# Mutating a nanobody against an actinomycete M15 peptidase

The target is Peptidase M15 from Actinomycetes, and the sequence used may represent a single domain of the protein. Its binding site consists largely of loops, together with a few strand and helix residues, and offers a mixture of charged side chains, nonpolar patches and exposed backbone.

Target sequence: MAGDQFLNATLEVKRKFIRRKAGEMGLTVTSEYRNDPNSFHGKNRAIDVAGAPAAMARFFRAFEPLAREKKGVRELFYDPVGAWDNFQRIPPVGGHSDHVHIAFDPPPTSS

The binder is a nanobody (VHH) of 113 residues, which meets the target through its three complementarity-determining regions (CDRs) and part of its framework.

Starting binder sequence: QVQLQESGGGLVQPGGSLRLSCAASGTPLSIDFLGWYRQAPGKERELVASIYRGVRTYYAESVEGRFTISRDNVKNTLYLQMNSLKPEDTAMYYCRDGGRGSWGQGTQVTVSS

Predicted starting complex, target first:
Amino acid sequence: MAGDQFLNATLEVKRKFIRRKAGEMGLTVTSEYRNDPNSFHGKNRAIDVAGAPAAMARFFRAFEPLAREKKGVRELFYDPVGAWDNFQRIPPVGGHSDHVHIAFDPPPTSS
Amino acid sequence: QVQLQESGGGLVQPGGSLRLSCAASGTPLSIDFLGWYRQAPGKERELVASIYRGVRTYYAESVEGRFTISRDNVKNTLYLQMNSLKPEDTAMYYCRDGGRGSWGQGTQVTVSS
Repeated sequence: MAGDQFLNATLEVKRKFIRRKAGEMGLTVTSEYRNDPNSFHGKNRAIDVAGAPAAMARFFRAFEPLAREKKGVRELFYDPVGAWDNFQRIPPVGGHSDHVHIAFDPPPTSS
Repeated sequence: QVQLQESGGGLVQPGGSLRLSCAASGTPLSIDFLGWYRQAPGKERELVASIYRGVRTYYAESVEGRFTISRDNVKNTLYLQMNSLKPEDTAMYYCRDGGRGSWGQGTQVTVSS
């Protein structure tokens, strides 16, 4: 899915795409929704995936352009590889060595 | 405008203690991710301690057992209690709130014998 297609996709389409990419890389979705309403998981805007380290690294790198280029990925965390927060690369955030966290935005309001 | 303000740094002897504060203005501190980072001159900024999901704490190995991260939702402030300080802890300390997506200005901690 091209960057603008992801950016403009609904949250449901984004979740389906992220789950499909995780499955293609042999990763398991370990978390999507949590009852913590002030978090991205509580807003159903985040997914955690886990599996082999090489697959987690590939997943992180596959989504990295969408975080860097402001194309709908708000957070992307995997301690061994890096962290993106609000479209900025930051040092690793800790506690993310055994999974990759991805958070995503709804489509822009002027759809 | 500055939405995060670090304070509490200073000059301290080895073995001493300091408590850093990161006061947030406007919106509440994020539940998703809050962290303290540090940067010594000529080095990359590194994680010191974090709170993820409001409850999960993480500490760098170099500070575990000596530093404690905490938050006060009433005061909308993140804290770093630093005990048993060592010269190696000398750095500019920054807070980050994932919801705000920016760094504070930093507060200097200098540990010198």

All structures and binding outcomes here are in silico predictions, not measurements. Residues are numbered sequentially along each chain, without an antibody numbering scheme. Each mutant carries one new mutation in the binder and is compared with the template, meaning the best design up to that point.

## The edges of the site: target Arg34, Asn38 and Asn86

The first mutant is Arg56Asn, in CDR2. In the starting design, binder Arg56 lies near target Arg34, placing two positive charges close together. The mutant scores far below the template and is set aside. It cannot be placed on the target with confidence. Removing a like charge might be expected to help, so the contacts do not explain this result.

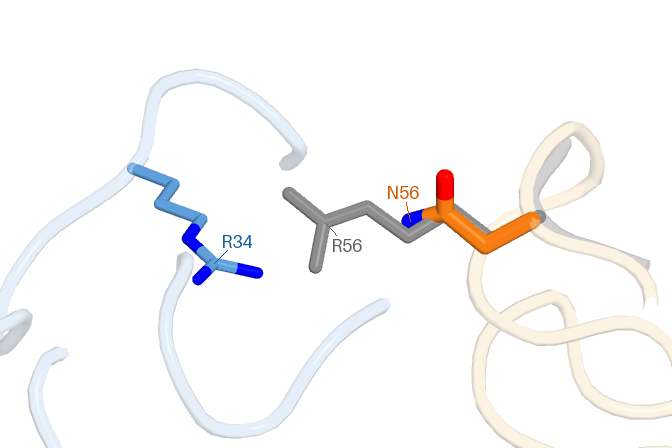
Arg56Asn laid onto the template's pose near target Arg34, with the old side chain in gray, the new one in orange and target residues in blue. The close-ups each come from a single predicted structure, whose polar contacts are dashed; only those that persist from model to model count as bonds in the text.

Ile31Thr changes a CDR1 residue that rests against target Asn38. This mutant outperforms the starting design in silico and becomes the template. Thr31 still packs on Asn38, and now hydrogen bonds to target Asp36 and to the Asn38 backbone, including a bond between the two main chains. Elsewhere, binder Tyr52 gains packing on target Gly95 but loses its hydrogen bond to target His101, and binder Arg53 stops packing on target His41. Threonine keeps the branched shape of isoleucine while adding a hydroxyl, which probably suits this polar loop better.

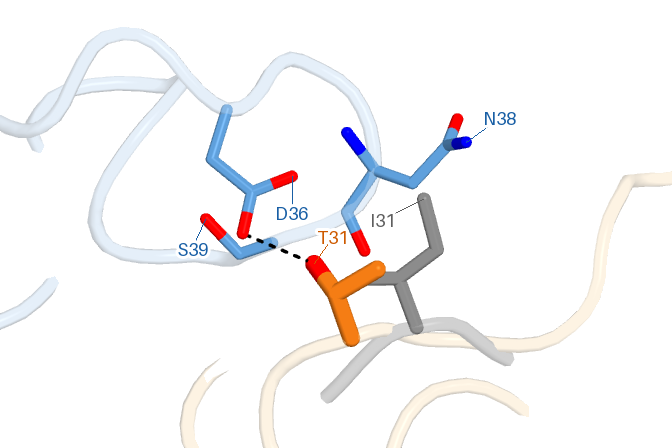
Ile31Thr beside target Asp36, Asn38 and Ser39.

In CDR3, Gly101Asn adds a side chain where the binder only grazes target Asp85, Asn86 and Gln88. The result falls far below the template, and Gly101 stays. No reliable binding arrangement emerges. The loop may lack room for a side chain here, or may depend on backbone angles that glycine adopts most easily.

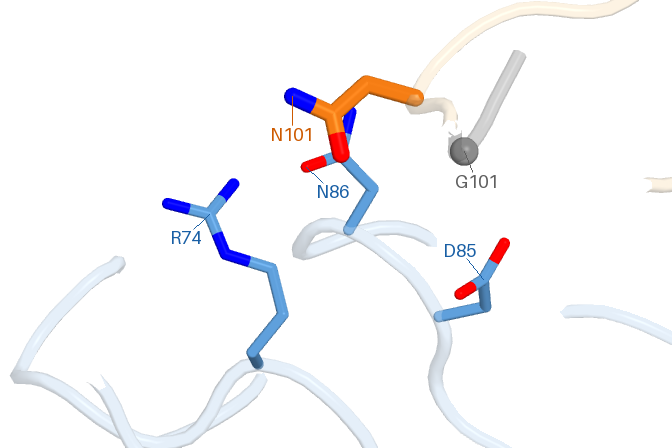
Gly101Asn laid onto the template's pose, with target Arg74, Asp85 and Asn86.

Leu29Phe enlarges a CDR1 residue that makes only marginal contact with target Asn38. The mutant underperforms in silico and is not kept. Phe29 finds no consistent partner on the target, while binder Tyr52 loses its packing on target Gly95 and binder Arg96 loses its hydrogen bond to the backbone of target Asp85. Because these losses lie in other loops, the ring may be altering how the binder sits as a whole.

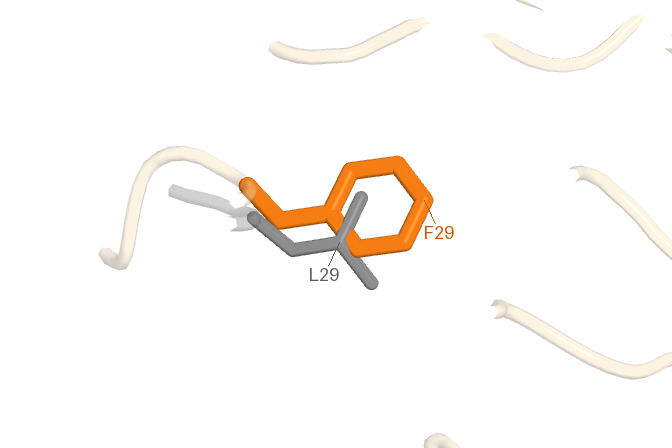
Leu29Phe, with the old binder laid onto the new pose and no target residue near enough to be drawn.

## The middle of the site: target Glu75, Asp85 and Val93

Binder Phe33, in CDR1, packs against target Val93, and Phe33Glu replaces its ring with a carboxylate. This mutant scores far below the template and is dropped. Its position on the target is uncertain. A charged group is a poor partner for valine, and repulsion from nearby target Glu75 could add to the cost of losing the ring.

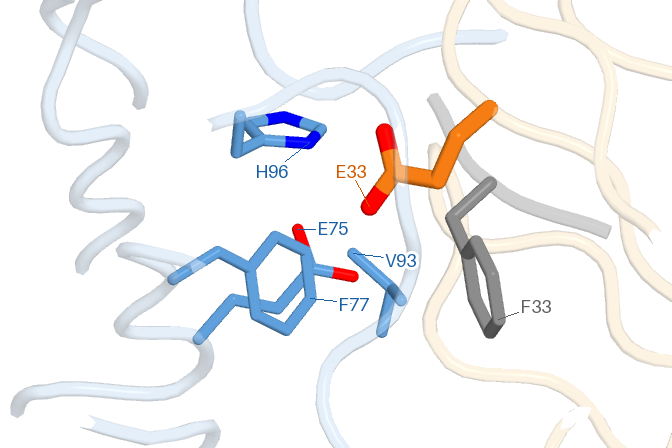
Phe33Glu among target Glu75, Phe77, Val93 and His96.

Gly98Asp alters a CDR3 residue that lightly brushes target Glu75 and Asp85. The mutant underperforms by a wide margin in silico, so the glycine is retained. No well-defined complex is predicted. The likely difficulty is a negative charge introduced beside two others, although crowding or reduced loop flexibility could also contribute.

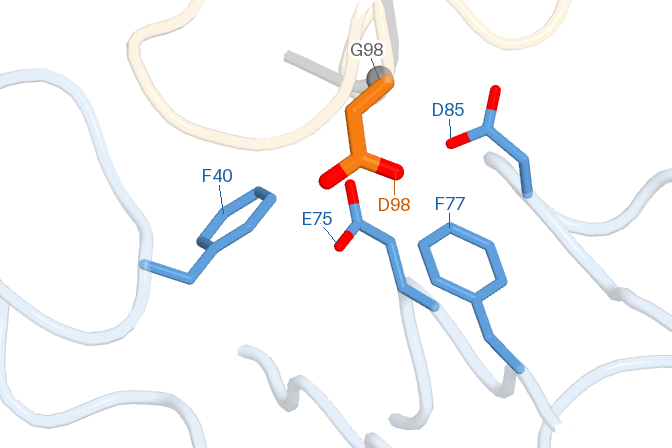
Gly98Asp laid onto the template's pose, with target Phe40, Glu75, Phe77 and Asp85.

Gly101Leu places a nonpolar side chain at the CDR3 position that skims target Asp85, Asn86 and Gln88. It scores far below the template and is discarded. Leu101 does pack on Asn86 and makes a backbone hydrogen bond to Gln88, but binder Arg96 loses its own hydrogen bond to Gln88. Both asparagine and leucine fare badly here, which suggests that the small size or flexibility of glycine matters more than any contacts a side chain adds.

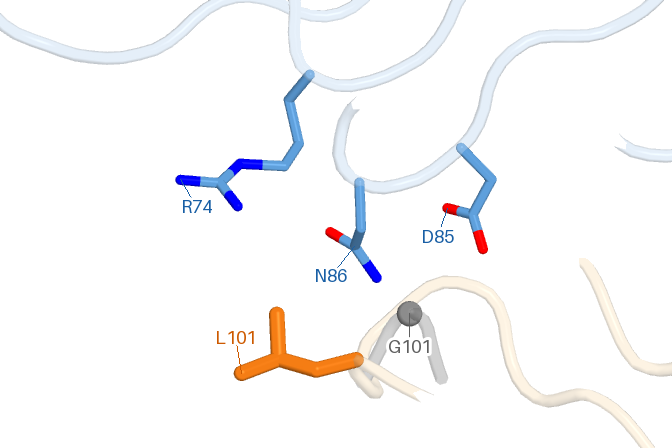
Gly101Leu next to target Arg74, Asp85 and Asn86.

Arg96Tyr exchanges the arginine at the base of CDR3 for an aromatic residue. Binder Arg96 forms a salt bridge with target Asp85, hydrogen bonds to the Asp85 backbone and to target Gln88, and packs on Asp85 and target Ile90. The mutant underperforms heavily in silico, and the template is unchanged. The model gives it no dependable placement. Tyrosine could in principle pack and donate a hydrogen bond, but it cannot supply the positive charge that pairs with Asp85.

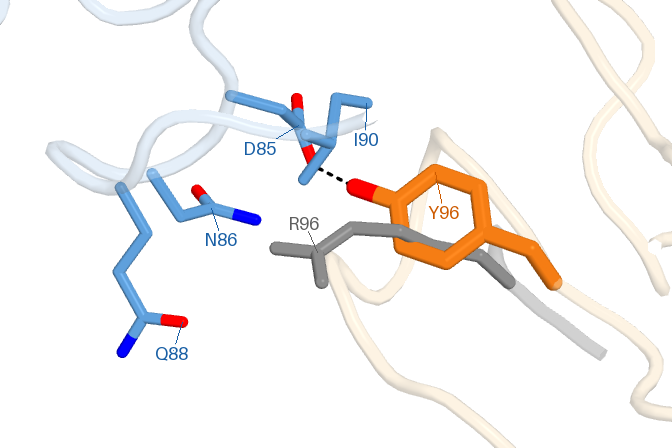
Arg96Tyr with target Asp85, Asn86, Gln88 and Ile90.

In CDR2, Ser50Asn lengthens a residue that hydrogen bonds to the backbone of target Val93. This mutant scores below the template, so Ser50 remains. Asn50 bonds to the backbone of both Val93 and target Gly94, and binder Asp32 gains a salt bridge with target Arg34, but binder Thr31 no longer packs on target Asn38. The larger side chain may displace the binder a little, at a cost that the added polar contacts do not repay.

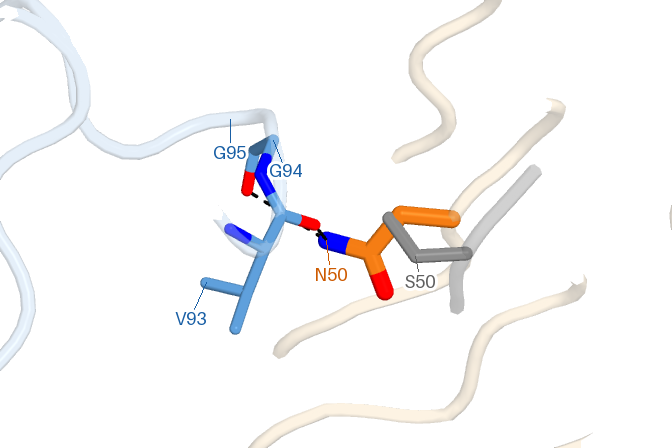
Ser50Asn against target Val93, Gly94 and Gly95.

Phe33Leu puts a smaller hydrophobic residue in place of the binder ring that lies on target Val93. The score drops far below the template's, and the mutation is rejected. As with glutamate, the binder cannot be positioned with confidence. The two results together imply that nonpolar character alone is insufficient, and that the size or flat shape of the ring is needed.

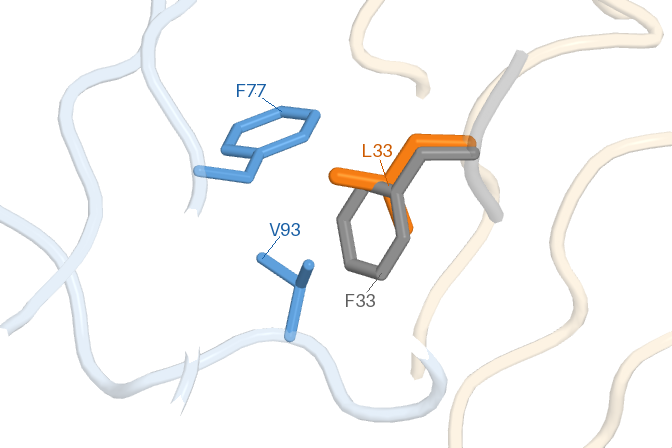
Phe33Leu near target Phe77 and Val93.

Asp32His changes the neighboring CDR1 position. Binder Asp32 packs on target Ser39 and Phe40 and hydrogen bonds to the Phe40 backbone, while lying close to the like charge of target Glu75. In silico, the mutant greatly underperforms the template and is not carried forward. No convincing docked arrangement is found. A compact carboxylate is well suited to accepting a backbone hydrogen bond, and the bulkier imidazole probably cannot reproduce that fit, whatever repulsion it relieves.

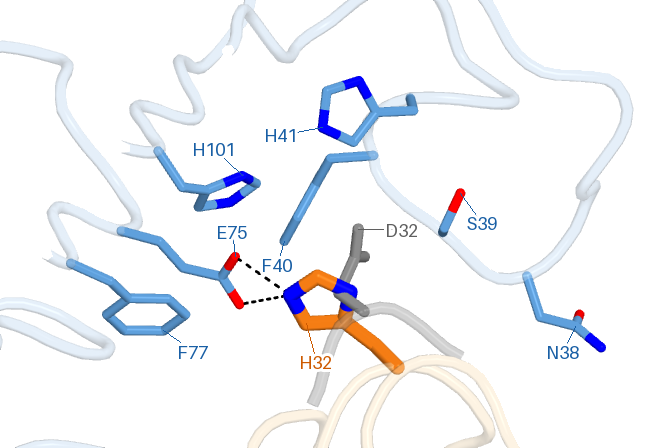
Asp32His surrounded by target Asn38, Ser39, Phe40, His41, Glu75, Phe77 and His101.

Arg96His again replaces the binder arginine that pairs with target Asp85 and contacts target Gln88 and Ile90. This mutant scores far below the template, and Arg96 is kept. Its binding mode is unresolved. Histidine is shorter than arginine and mostly uncharged at neutral pH, so both substitutions at this position point to a need for reach combined with positive charge.

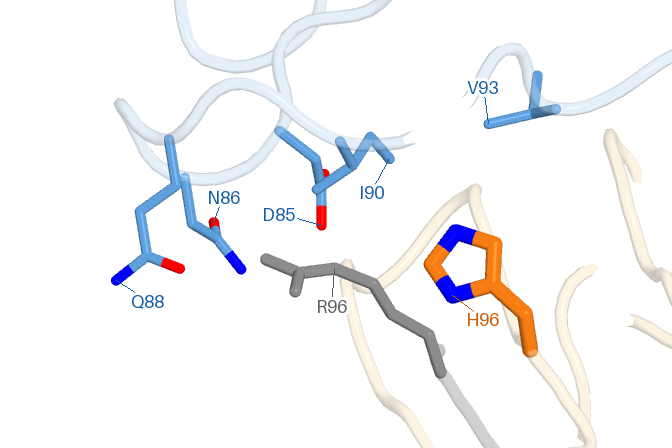
Arg96His with target Asp85, Asn86, Gln88, Ile90 and Val93.

## The surface around target Phe40

Ser30Gln extends a CDR1 residue that has only slight contact with target Asn38. The mutant scores above the template and replaces it, joining Gln30 to Thr31. Gln30 packs on target Phe40 and hydrogen bonds to target Glu75. Binder Asp32 also gains packing on target His101, and the backbone of binder Gly99 bonds to target Glu75 and Asp85, although binder Tyr37 loses a hydrogen bond to the backbone of target Pro92. The longer side chain appears to reach surface that serine cannot, and may help CDR3 settle alongside it.

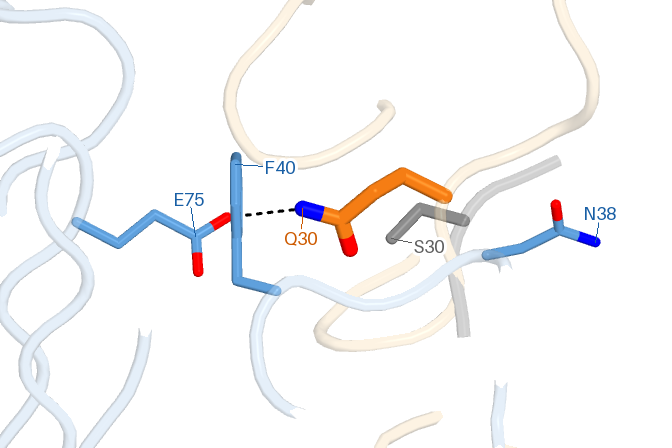
Ser30Gln with target Asn38, Phe40 and Glu75.

Arg100Tyr changes a CDR3 residue that scarcely meets target Asn86. It outperforms the template in silico, and Tyr100 is carried forward with Gln30 and Thr31. The tyrosine packs on target Phe40 and Arg74, hydrogen bonds to target Arg45 and makes a backbone hydrogen bond to Asn86. Binder Thr31 adds a bond to the backbone of target Ser39, and binder Tyr37 recovers its bond to target Pro92. A neutral ring with a polar tip plausibly suits a patch of one phenylalanine and two arginines better than another positive charge does.

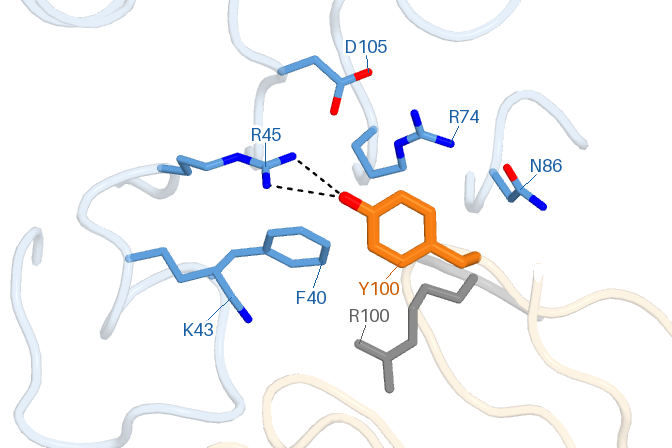
Arg100Tyr among target Phe40, Lys43, Arg45, Arg74, Asn86 and Asp105.

Tyr100Trp enlarges this new binder ring, which packs on target Phe40 and Arg74 in a residue that also bonds to target Arg45 and Asn86. The mutant scores below the template, leaving tyrosine in place. Trp100 preserves the packing but makes neither hydrogen bond. The tyrosine hydroxyl therefore seems to contribute, and the larger indole may also shift the backbone away from Asn86.

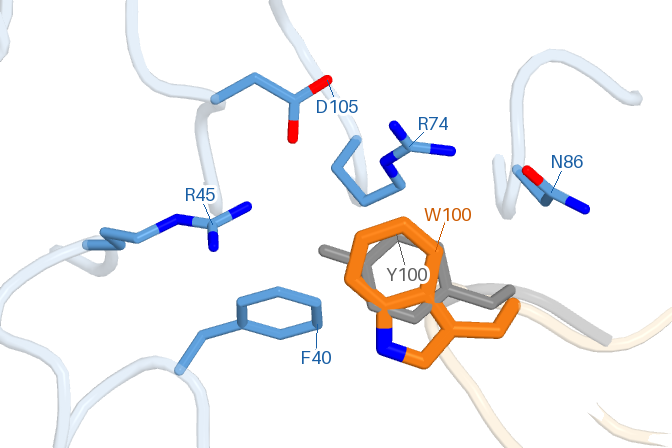
Tyr100Trp with target Phe40, Arg45, Arg74, Asn86 and Asp105.

## CDR2 and the target loop from Gly94 to His96

Tyr52Gly removes a binder side chain that lies against target Gly95 and His96. The mutant underperforms severely in silico and is set aside. Gly52 makes no lasting contact, and the binder shifts on the target. Binder Gln30 loses its packing on target Phe40, and binder Thr31 loses hydrogen bonds to target Asp36 and the backbone of target Asn38. The Tyr52 ring probably acts as a brace that helps keep CDR1 aligned.

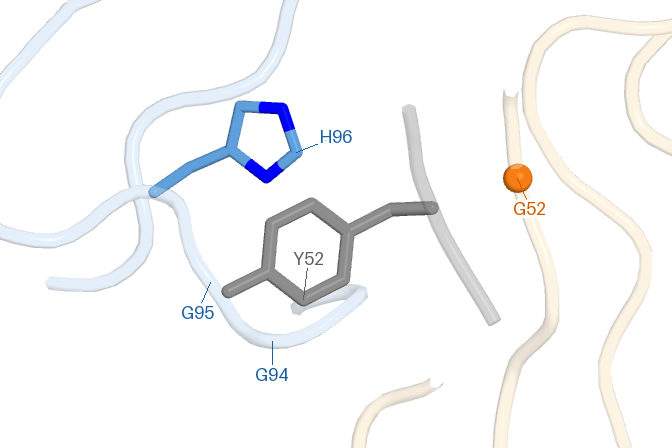
Tyr52Gly beside target Gly94, Gly95 and His96.

Tyr58Trp enlarges the binder ring that rests on target Gly94. This mutant scores about level with the template, which is retained. Trp58 packs on the same glycine. Either flat ring can apparently cover this exposed stretch of backbone, with no evident benefit from the extra area.

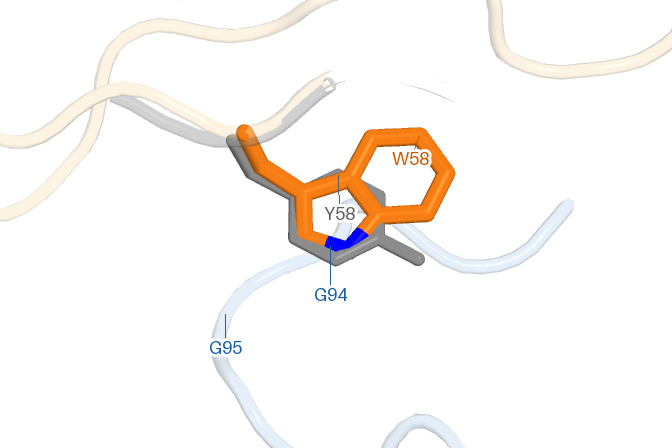
Tyr58Trp over target Gly94 and Gly95.

## The interface as a whole

The best design combines Ser30Gln, Ile31Thr and Arg100Tyr. It scores far above the starting nanobody, and its interface is predicted with confidence.

Final binder sequence: QVQLQESGGGLVQPGGSLRLSCAASGTPLQTDFLGWYRQAPGKERELVASIYRGVRTYYAESVEGRFTISRDNVKNTLYLQMNSLKPEDTAMYYCRDGGYGSWGQGTQVTVSS

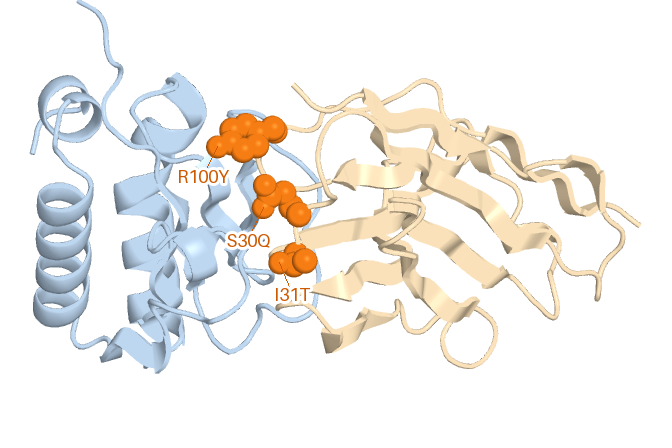
The final complex, with the target in pale blue, the binder in pale orange and the side chains that differ from the start as orange spheres.

In CDR1, the predictions favor a small hydroxyl-bearing residue at binder position 31 for the target loop around Asp36 and Asn38, and a longer polar residue at position 30 that can reach target Phe40. Binder Asp32 bonds to the Phe40 backbone and, in the final model, forms a salt bridge with target Arg34. Position 33 calls for an aromatic ring against target Phe77 and Val93, where neither leucine nor glutamate substitutes.

In CDR3, the predictions favor arginine at position 96 for target Asp85, and tyrosine at position 100 to pack on target Phe40 and Arg74 while bonding to target Arg45. In CDR2, they favor a ring at position 52 on target Gly95 and His96, serine over asparagine at position 50, and either tyrosine or tryptophan at position 58. The binder's framework residues Tyr37, Arg45, Leu47 and Trp103 cover the target from Ile90 to Val93, although none is varied here.

The changes predicted to weaken binding include side chains at binder Gly98 and Gly101, a new acidic group near target Glu75 and Asp85, and added bulk at binder positions 29, 32, 50 and 100. The predictions also argue against removing a charge merely because a like charge is nearby, since they prefer both Asp32 and Arg56 in the binder to the replacements tried.